Shaping a minibinder against human Mucin-6

We start with a helical minibinder of 91 residues that has no settled way of sitting on its target, a portion of human Mucin-6 (MUC6). All structures and binding outcomes here are computed, and none is measured at the bench.

The target sequence: GHCSLEGGSFVTTFDARPYRFHGTCTYILLQSPQLPEDGALMAVYDKSGVSHSETSLVAVVYLSRQDKIVISQDEVVTNNGEAKWLPYKTRNITVFRQTSTHLQMATSFGLELVVQLRPIFQAYVTVGPQFRGQTRGLCGNFNGDTTDDFTTSMGIAEGTASLFVDSWRAGNCPAALERETDPCS

The starting binder: GSEELFERAKELIDRAIEAARRGDFEEAKRLLDEAFKLIEEAARRGLDEELIEALRYAAKLVREGIEAGNPKWIRVAKWLLMVVWWEVDRR

A model of the two together, with the target as the first chain:
């Protein structure tokens, strides 16, 4: 299964459903019982330097009970807050420079992340077949059916990307819907 | 209570990273020193060990961002701090 995060806040799910959103938050890309130690993959979006209304990916985070690995647009890789020289290995994870413009995080549990650093910070998530039907988050549920890829954190299938994306926020950030409404209500 | 110390320490850490993002490193360091004192008092009062570790980690992130003196590192520290607070909230 393949999920992509490309410029202009475009996402393509594991079931090949494309969508776009505008948000400045940390979002859950992928949770699954197949990830050890309560693992989750997350994406951080912030305002683009070229437009007030546009947002772009600025970091990807792998979080578990053991690791908090960050790969940022500033080309810094950290684990648990400490900068790491590449290649970097833990028991189950290796992060290395694939090319002059790409980093790769490979794991023993069927998750692979490739991050394009330049010209635009983008991310590509690959999961093995054991993840089929067992994923949640912005990358969808990987069940072969695009009609329910917009399933919220409460388990509700939505017809719009914005409600779906807002449900997967991780942190104290305003919902996209709230930003679009009159603040005086 | 020990929960009040947690919230105060969290507030100080959040203020410290914002001061650092503005380039006010003297204020950022002062806020972090105060946060470390609150973290140790919370530990003495028996605040949950996982919450104490989260606070220590958060404060360390900000301190290392300040010590690097690199705006790129400070932005990374801010993003990681958001992740730390999210992790705490989901518990």
């Amino acid at each position: 299964g393949h999920c992509s995060l490309e410029g202009g806040s475009f996402v393509t799910t594991f079931d090949a459903r494309p969508y776009r959103f505008h948000g400045t938050c940390t979002y859950i890309l992928l949770q699954s019982p197949q990830l050890p130690e309560d693992g989750a993959l997350m994406a951080v979006y912030d305002k683009s330097g070229v437009s007030h209304s546009e947002t772009s990916l600025v970091a990807v985070v792998y979080l578990s009970r053991q690791d908090k690995i960050v790969i940022s647009q500033d080309e810094v890789v950290t684990n648990n807050g400490e900068a790491k020289w590449l290649p970097y290995k833990t028991r189950n994870i290796t992060v290395f420079r694939q090319t002059s413009t790409h980093l790769q995080m490979a794991t023993s549990f069927g998750l692979e992340l490739v991050v394009q650093l330049r010209p635009i910070f983008q991310a590509y998530v690959t999961v093995g077949p054991q993840f089929r039907g067992q994923t949640r988050g912005l990358c969808g549920n990987f069940n072969g059916d695009t009609t329910d890829d917009f399933t919220t954190s409460m388990g509700i299938a939505e017809g719009t990307a914005s409600l779906f994306v807002d449900s997967w926020r991780a942190g104290n950030c305003p919902a996209a819907l709230e930003r679009e409404t009159d603040p005086c209500s | 209570g020990s929960e009040e110390l947690f919230e105060r320490a969290k507030e100080l850490i959040d203020r410290a990273i914002e001061a650092a993002r503005r380039g006010d490193f003297e204020e950022a360091k002062r806020l972090l020193d105060e946060a470390f004192k609150l973290i140790e008092e919370a530990a003495r009062r028996g605040l949950d060990e996982e919450l104490i570790e989260a606070l220590r980690y958060a404060a360390k992130l900000v301190r290392e961002g300040i010590e690097a003196g690199n705006p790129k590192w400070i932005r990374v520290a801010k993003w990681l701090l958001m992740v730390v607070w999210w992790e705490v909230d989901r518990r």

What happens with Trp73Tyr/Val76Asn, which makes two sites on the binder's fourth helix more polar? Neither old residue has reliable target contacts. The design ranks just as poorly as the start, which remains the current lead. Its placement is still uncertain, so there are no contacts to interpret.

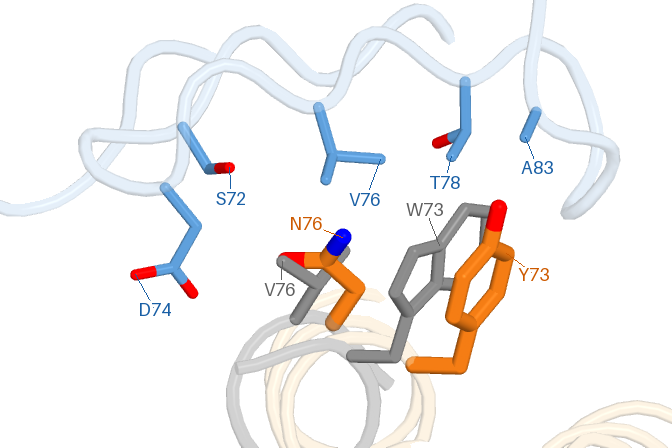
Trp73Tyr/Val76Asn is shown with old side chains in gray, new ones in orange, and target Ser72, Asp74, Val76 and Thr78 in blue. Throughout, dashed lines are the polar contacts of just the one model drawn; the description keeps to bonds found in a majority of the models.

How about Trp73Leu/Leu80Phe, removing an aromatic side chain from that unplaced helix and adding another two turns along? The ranking stays equally low, and again no dependable pose emerges.

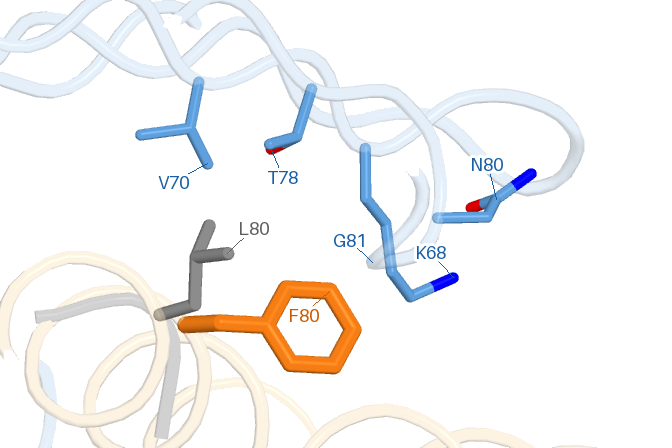
Leu80Phe appears with target Lys68, Val70, Thr78 and Asn80.

What if both swaps shrink tryptophans on that helix, as in Trp73Leu/Trp86Phe? Predicted affinity increases greatly, and this becomes the current lead. The binder now has a defined seat. Its Phe86 rests against target Ile28, Met42 and Ala170, while its Leu73 grazes target Val76, Thr78, Gly81 and Ala83. Less bulk may let the helix lie against the target's strands, but this design alone cannot tell us which swap matters.

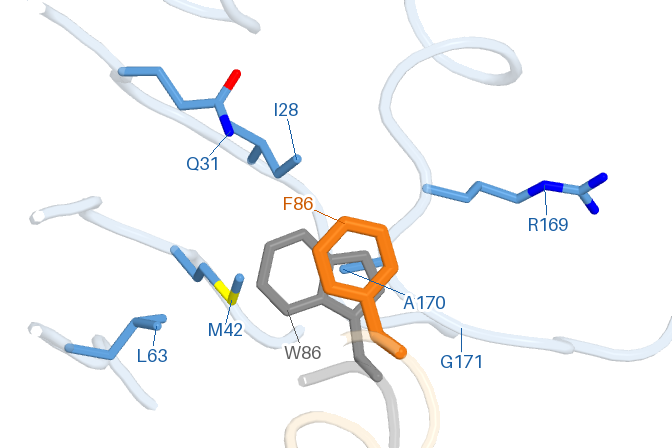
Trp86Phe is shown with target Ile28, Met42, Leu63 and Ala170.

Does it matter if we change residues with no lasting target contact, using Ala54Glu/Lys78Arg on the third and fourth helices? This design ranks far worse and loses its defined pose. A larger, charged side chain may fit badly in place of alanine, though the contacts offer no explanation.

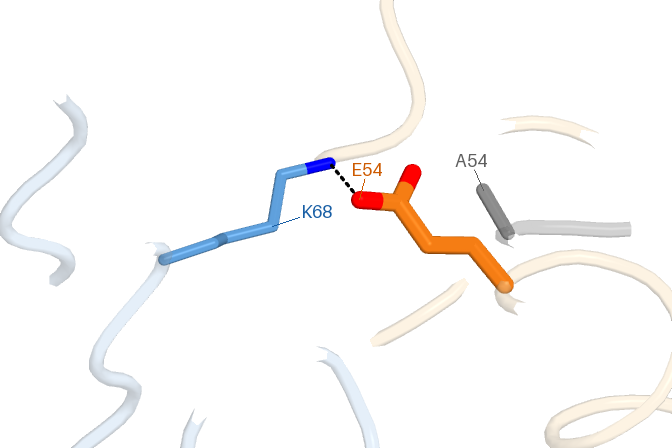
Ala54Glu appears with target Lys68, the old binder laid onto the new pose.

Binder Tyr57, on the third helix, lies against target Lys68 and hydrogen-bonds to target Asn80, while binder Phe86 covers the patch around target Met42. What does enlarging both, with Tyr57Trp/Phe86Trp, do? The design comes out far behind in the prediction, with no reliable placement. At least one larger ring seems unwelcome.

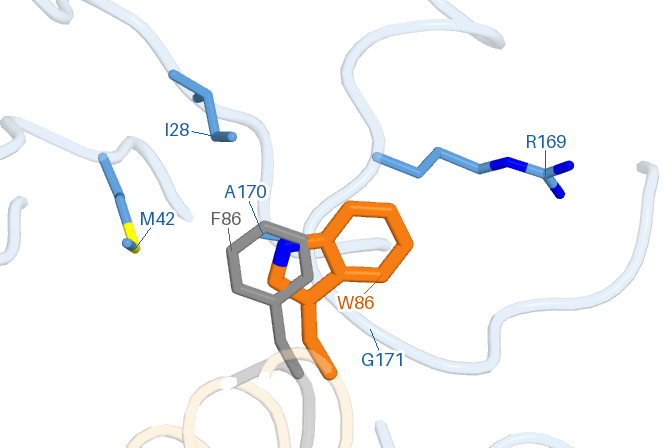
Phe86Trp is drawn with target Ile28, Met42 and Ala170.

And Phe86Trp by itself, at the site touching target Ile28, Met42 and Ala170? It ranks better and becomes the current lead. Trp86 meets the same residues, and its broader ring probably covers their nonpolar surface more fully. The preceding collapse therefore points to Tyr57Trp. Notice, too, that only Trp73Leu now separates us from the start. That swap is enough to settle the binder, which implies that Leu80Phe cancels its benefit when the two are paired.

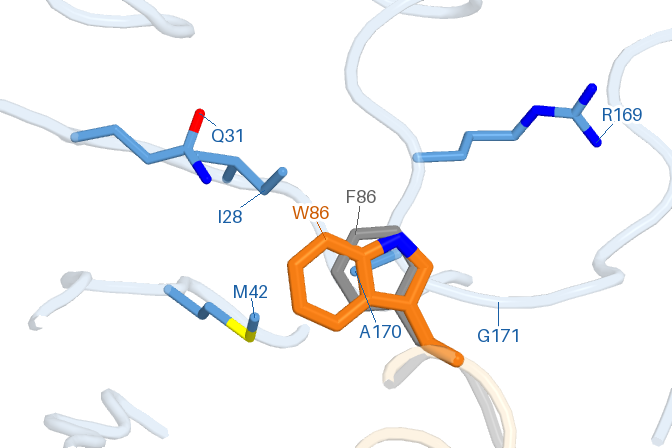
Phe86Trp is shown with target Ile28, Gln31, Met42 and Ala170.

Binder Tyr57 now touches target Lys68 and Asn80, whereas Trp85 and Asp89 on the fourth helix have no regular partners on the target. Where does Tyr57Trp/Trp85Tyr/Asp89Lys take us? Predicted affinity decreases sharply, and the pose becomes uncertain. The other swaps may contribute, but the result fits the idea that tryptophan is too bulky at position 57, or cannot reproduce tyrosine's hydrogen bond.

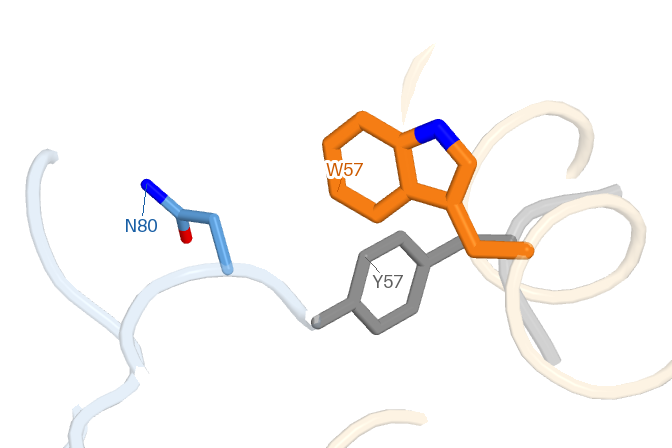
Tyr57Trp appears with target Asn80, the old binder overlaid on the new pose.

What do you expect from Leu80Tyr/Trp86Val? Binder Leu80 nestles against target Lys68 and Val70, and binder Trp86 spans target Ile28, Met42 and Ala170. The design ranks worse, and the binder shifts. Tyr80 meets target Asn80 and Gly81, while Val86 meets target Thr26 and Met42. Binder Tyr57 leaves its former partners and hydrogen-bonds to the backbone of target Gly81. Adding bulk at one site and removing it at the other plausibly tips the helix into a poorer fit.

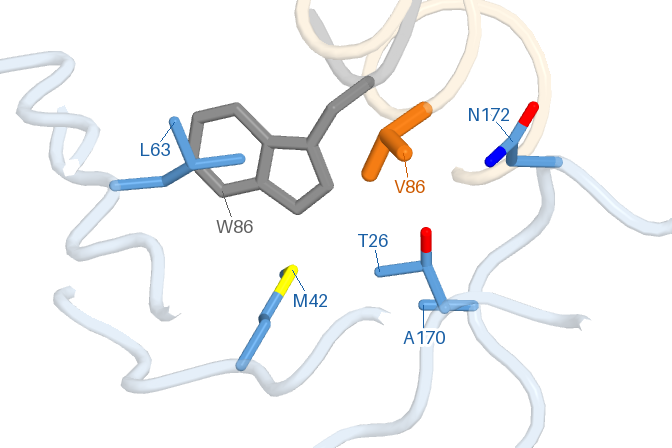
Trp86Val is drawn with target Thr26, Met42, Leu63 and Ala170, the old binder laid onto the new pose.

Binder Lys37, on the second helix, and Ala77, on the fourth, make no sustained contact with the target. How does Lys37Glu/Ala77Val fare? It comes out behind in the prediction. Neither new residue engages the target, but binder Val83 loses touch with target Met42, so any effect on the interface is presumably indirect.

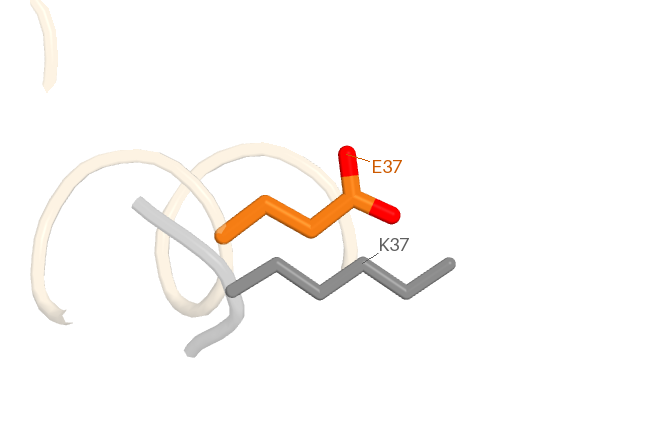
Lys37Glu is shown with no target residue near enough to draw.

Binder Met82, on the fourth helix, brushes target Ala170, Gly171, Asn172 and Cys173. What if we shorten it as well, with Lys37Glu/Ala77Val/Met82Val? Predicted affinity increases, and all three swaps pass into the current lead. Val82 lightly touches target Thr26, Ala170 and Gly171, and binder Trp86 gains contact with target Leu63. Since the other two swaps lose ground without it, Met82Val earns the credit. The compact side chain may let the helix seat its tryptophan more snugly.

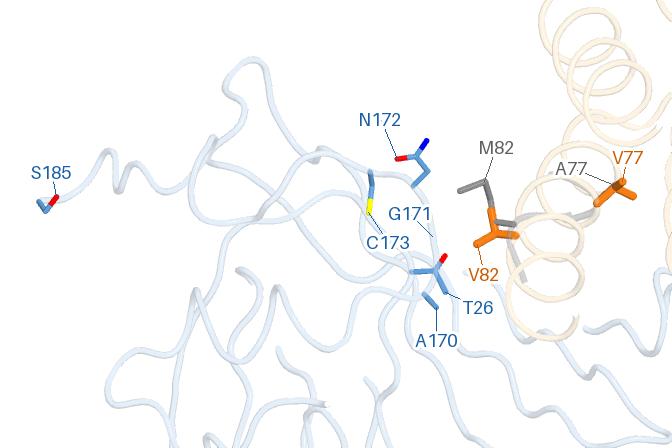
Met82Val and Ala77Val appear with target Thr26, Ala170, Gly171, Asn172 and Cys173.

What comes of putting amides at the interface with Tyr57Gln/Val76Asn? Binder Tyr57 holds target Lys68 and Asn80, and binder Val76 sits on target Val70 and Thr78. This design ranks worse. Asn76 hydrogen-bonds to target Ser72 and Thr78 and to the backbone of target Val70 and Val76, but Gln57 finds no stable partner. Binder Trp79 also loses target Val70, and binder Glu87 loses target Leu63. The new hydrogen bonds, even with fresh contacts at target Ala175 and Ala176, apparently do not repay the lost packing. Polar groups must give up water to form such bonds, so their net gain can be small.

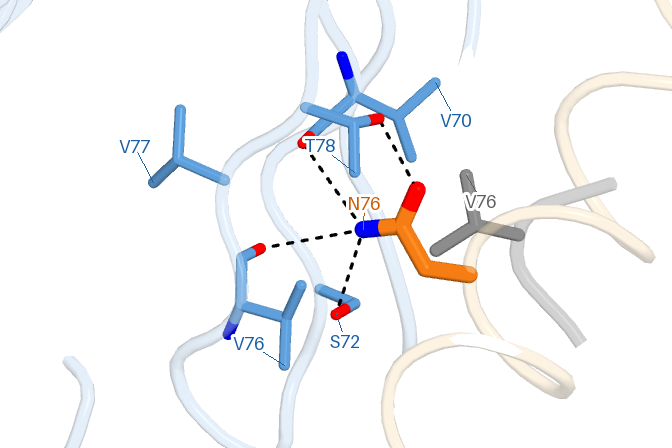
Binder Val76Asn is shown with target Val70, Ser72, Val76 and Thr78.

Along the binder's fourth helix, Leu73 skims the target around Thr78 and Gly81, Arg75 forms a salt bridge with target Asp74, and Arg90 just reaches target Gln31 and Asp38. What follows from Leu73Thr/Arg75Lys/Arg90Ser? Predicted affinity decreases. Lys75 keeps the salt bridge, but Thr73 and Ser90 fall out of contact, and binder Trp79 loses target Val70. Target Arg179 pairs with binder Glu18, yet also approaches the like-charged binder Arg21. Lost packing may be the cost, though no single swap can be blamed.

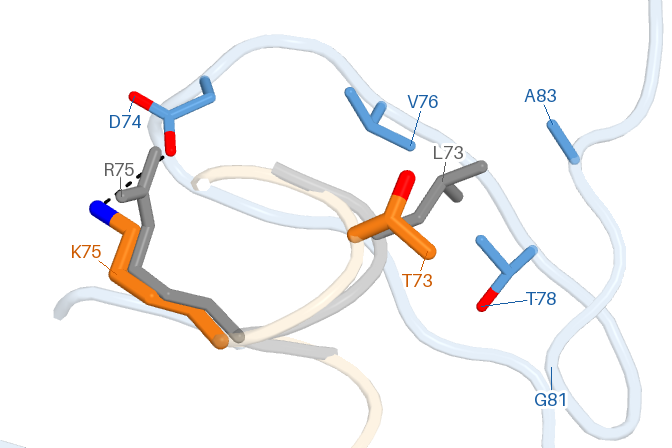
Arg75Lys and Leu73Thr are drawn with target Asp74, Val76, Thr78 and Gly81.

And Gly65Ala/Lys78Arg, at third- and fourth-helix sites that do not engage the target? The ranking is about the same, so the current lead stays. Both new residues remain off the interface. Arginine's apparent harmlessness here makes Ala54Glu the likelier cause of the drop seen with Ala54Glu/Lys78Arg.

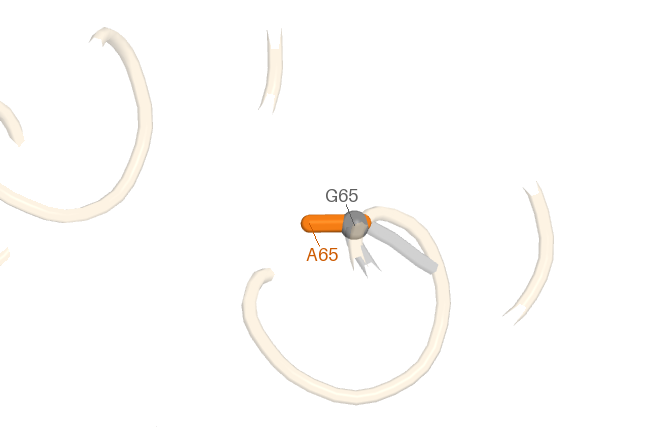
Gly65Ala appears with no target residue close enough to show.

What about Glu37Lys/Gly65Ala/Lys78Ala, which reverses one charge and removes another at binder sites without lasting target contact? Predicted affinity is essentially unchanged, and the swaps are not kept. None of the new residues engages the target, which may be why they are tolerated. Binder Trp79 again loses target Val70, so that loss alone probably does not explain the earlier setbacks.

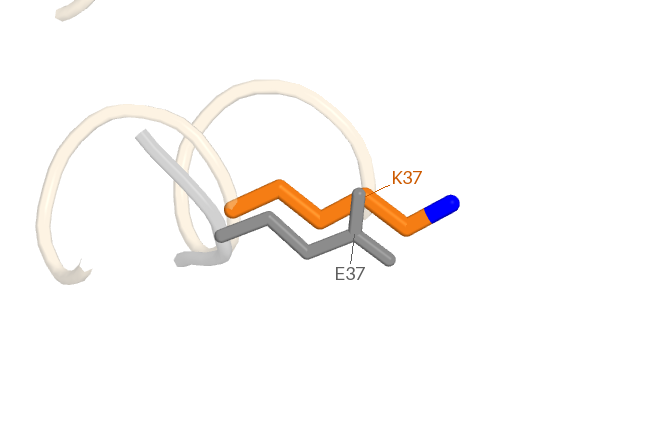
Glu37Lys is shown with no target residue within drawing range.

The best design overall carries Lys37Glu/Trp73Leu/Ala77Val/Met82Val. It ranks far better than the start and has a confidently predicted interface.

Its sequence: GSEELFERAKELIDRAIEAARRGDFEEAKRLLDEAFELIEEAARRGLDEELIEALRYAAKLVREGIEAGNPKLIRVVKWLLVVVWWEVDRR

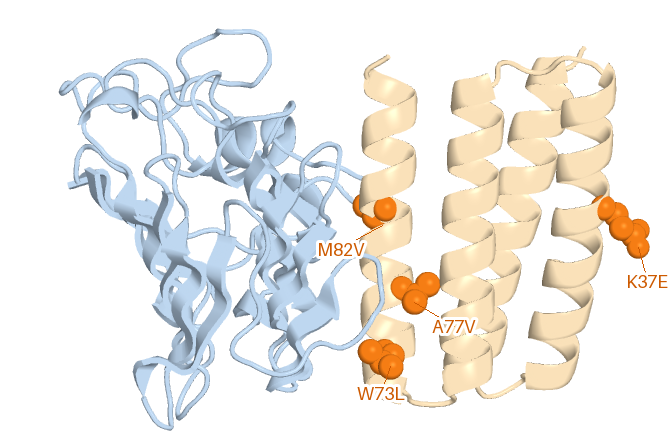
The whole final complex shows the target in pale blue and the binder in pale orange, with side chains that differ from the start as orange spheres.

So what does this target want? The predictions favor a largely nonpolar helix face laid on its strands. Binder Val76, Trp79, Leu80 and Val83 cover the surface around target Leu63, Lys68 and Val70, and a broad aromatic at 86, preferably tryptophan, covers target Ile28 and Met42. Around that core, binder Tyr57 hydrogen-bonds to target Asn80, a positive side chain at 75 pairs with target Asp74, and binder Glu87 pairs with target Lys68.

The predictions also favor modest bulk at the margins: leucine over tryptophan at binder position 73, and valine over methionine at 82. They argue against tryptophan at 57 and aromatic rings at 80 and, less certainly, against glutamate at 54 or trading the packing at 57 and 76 for amide side chains.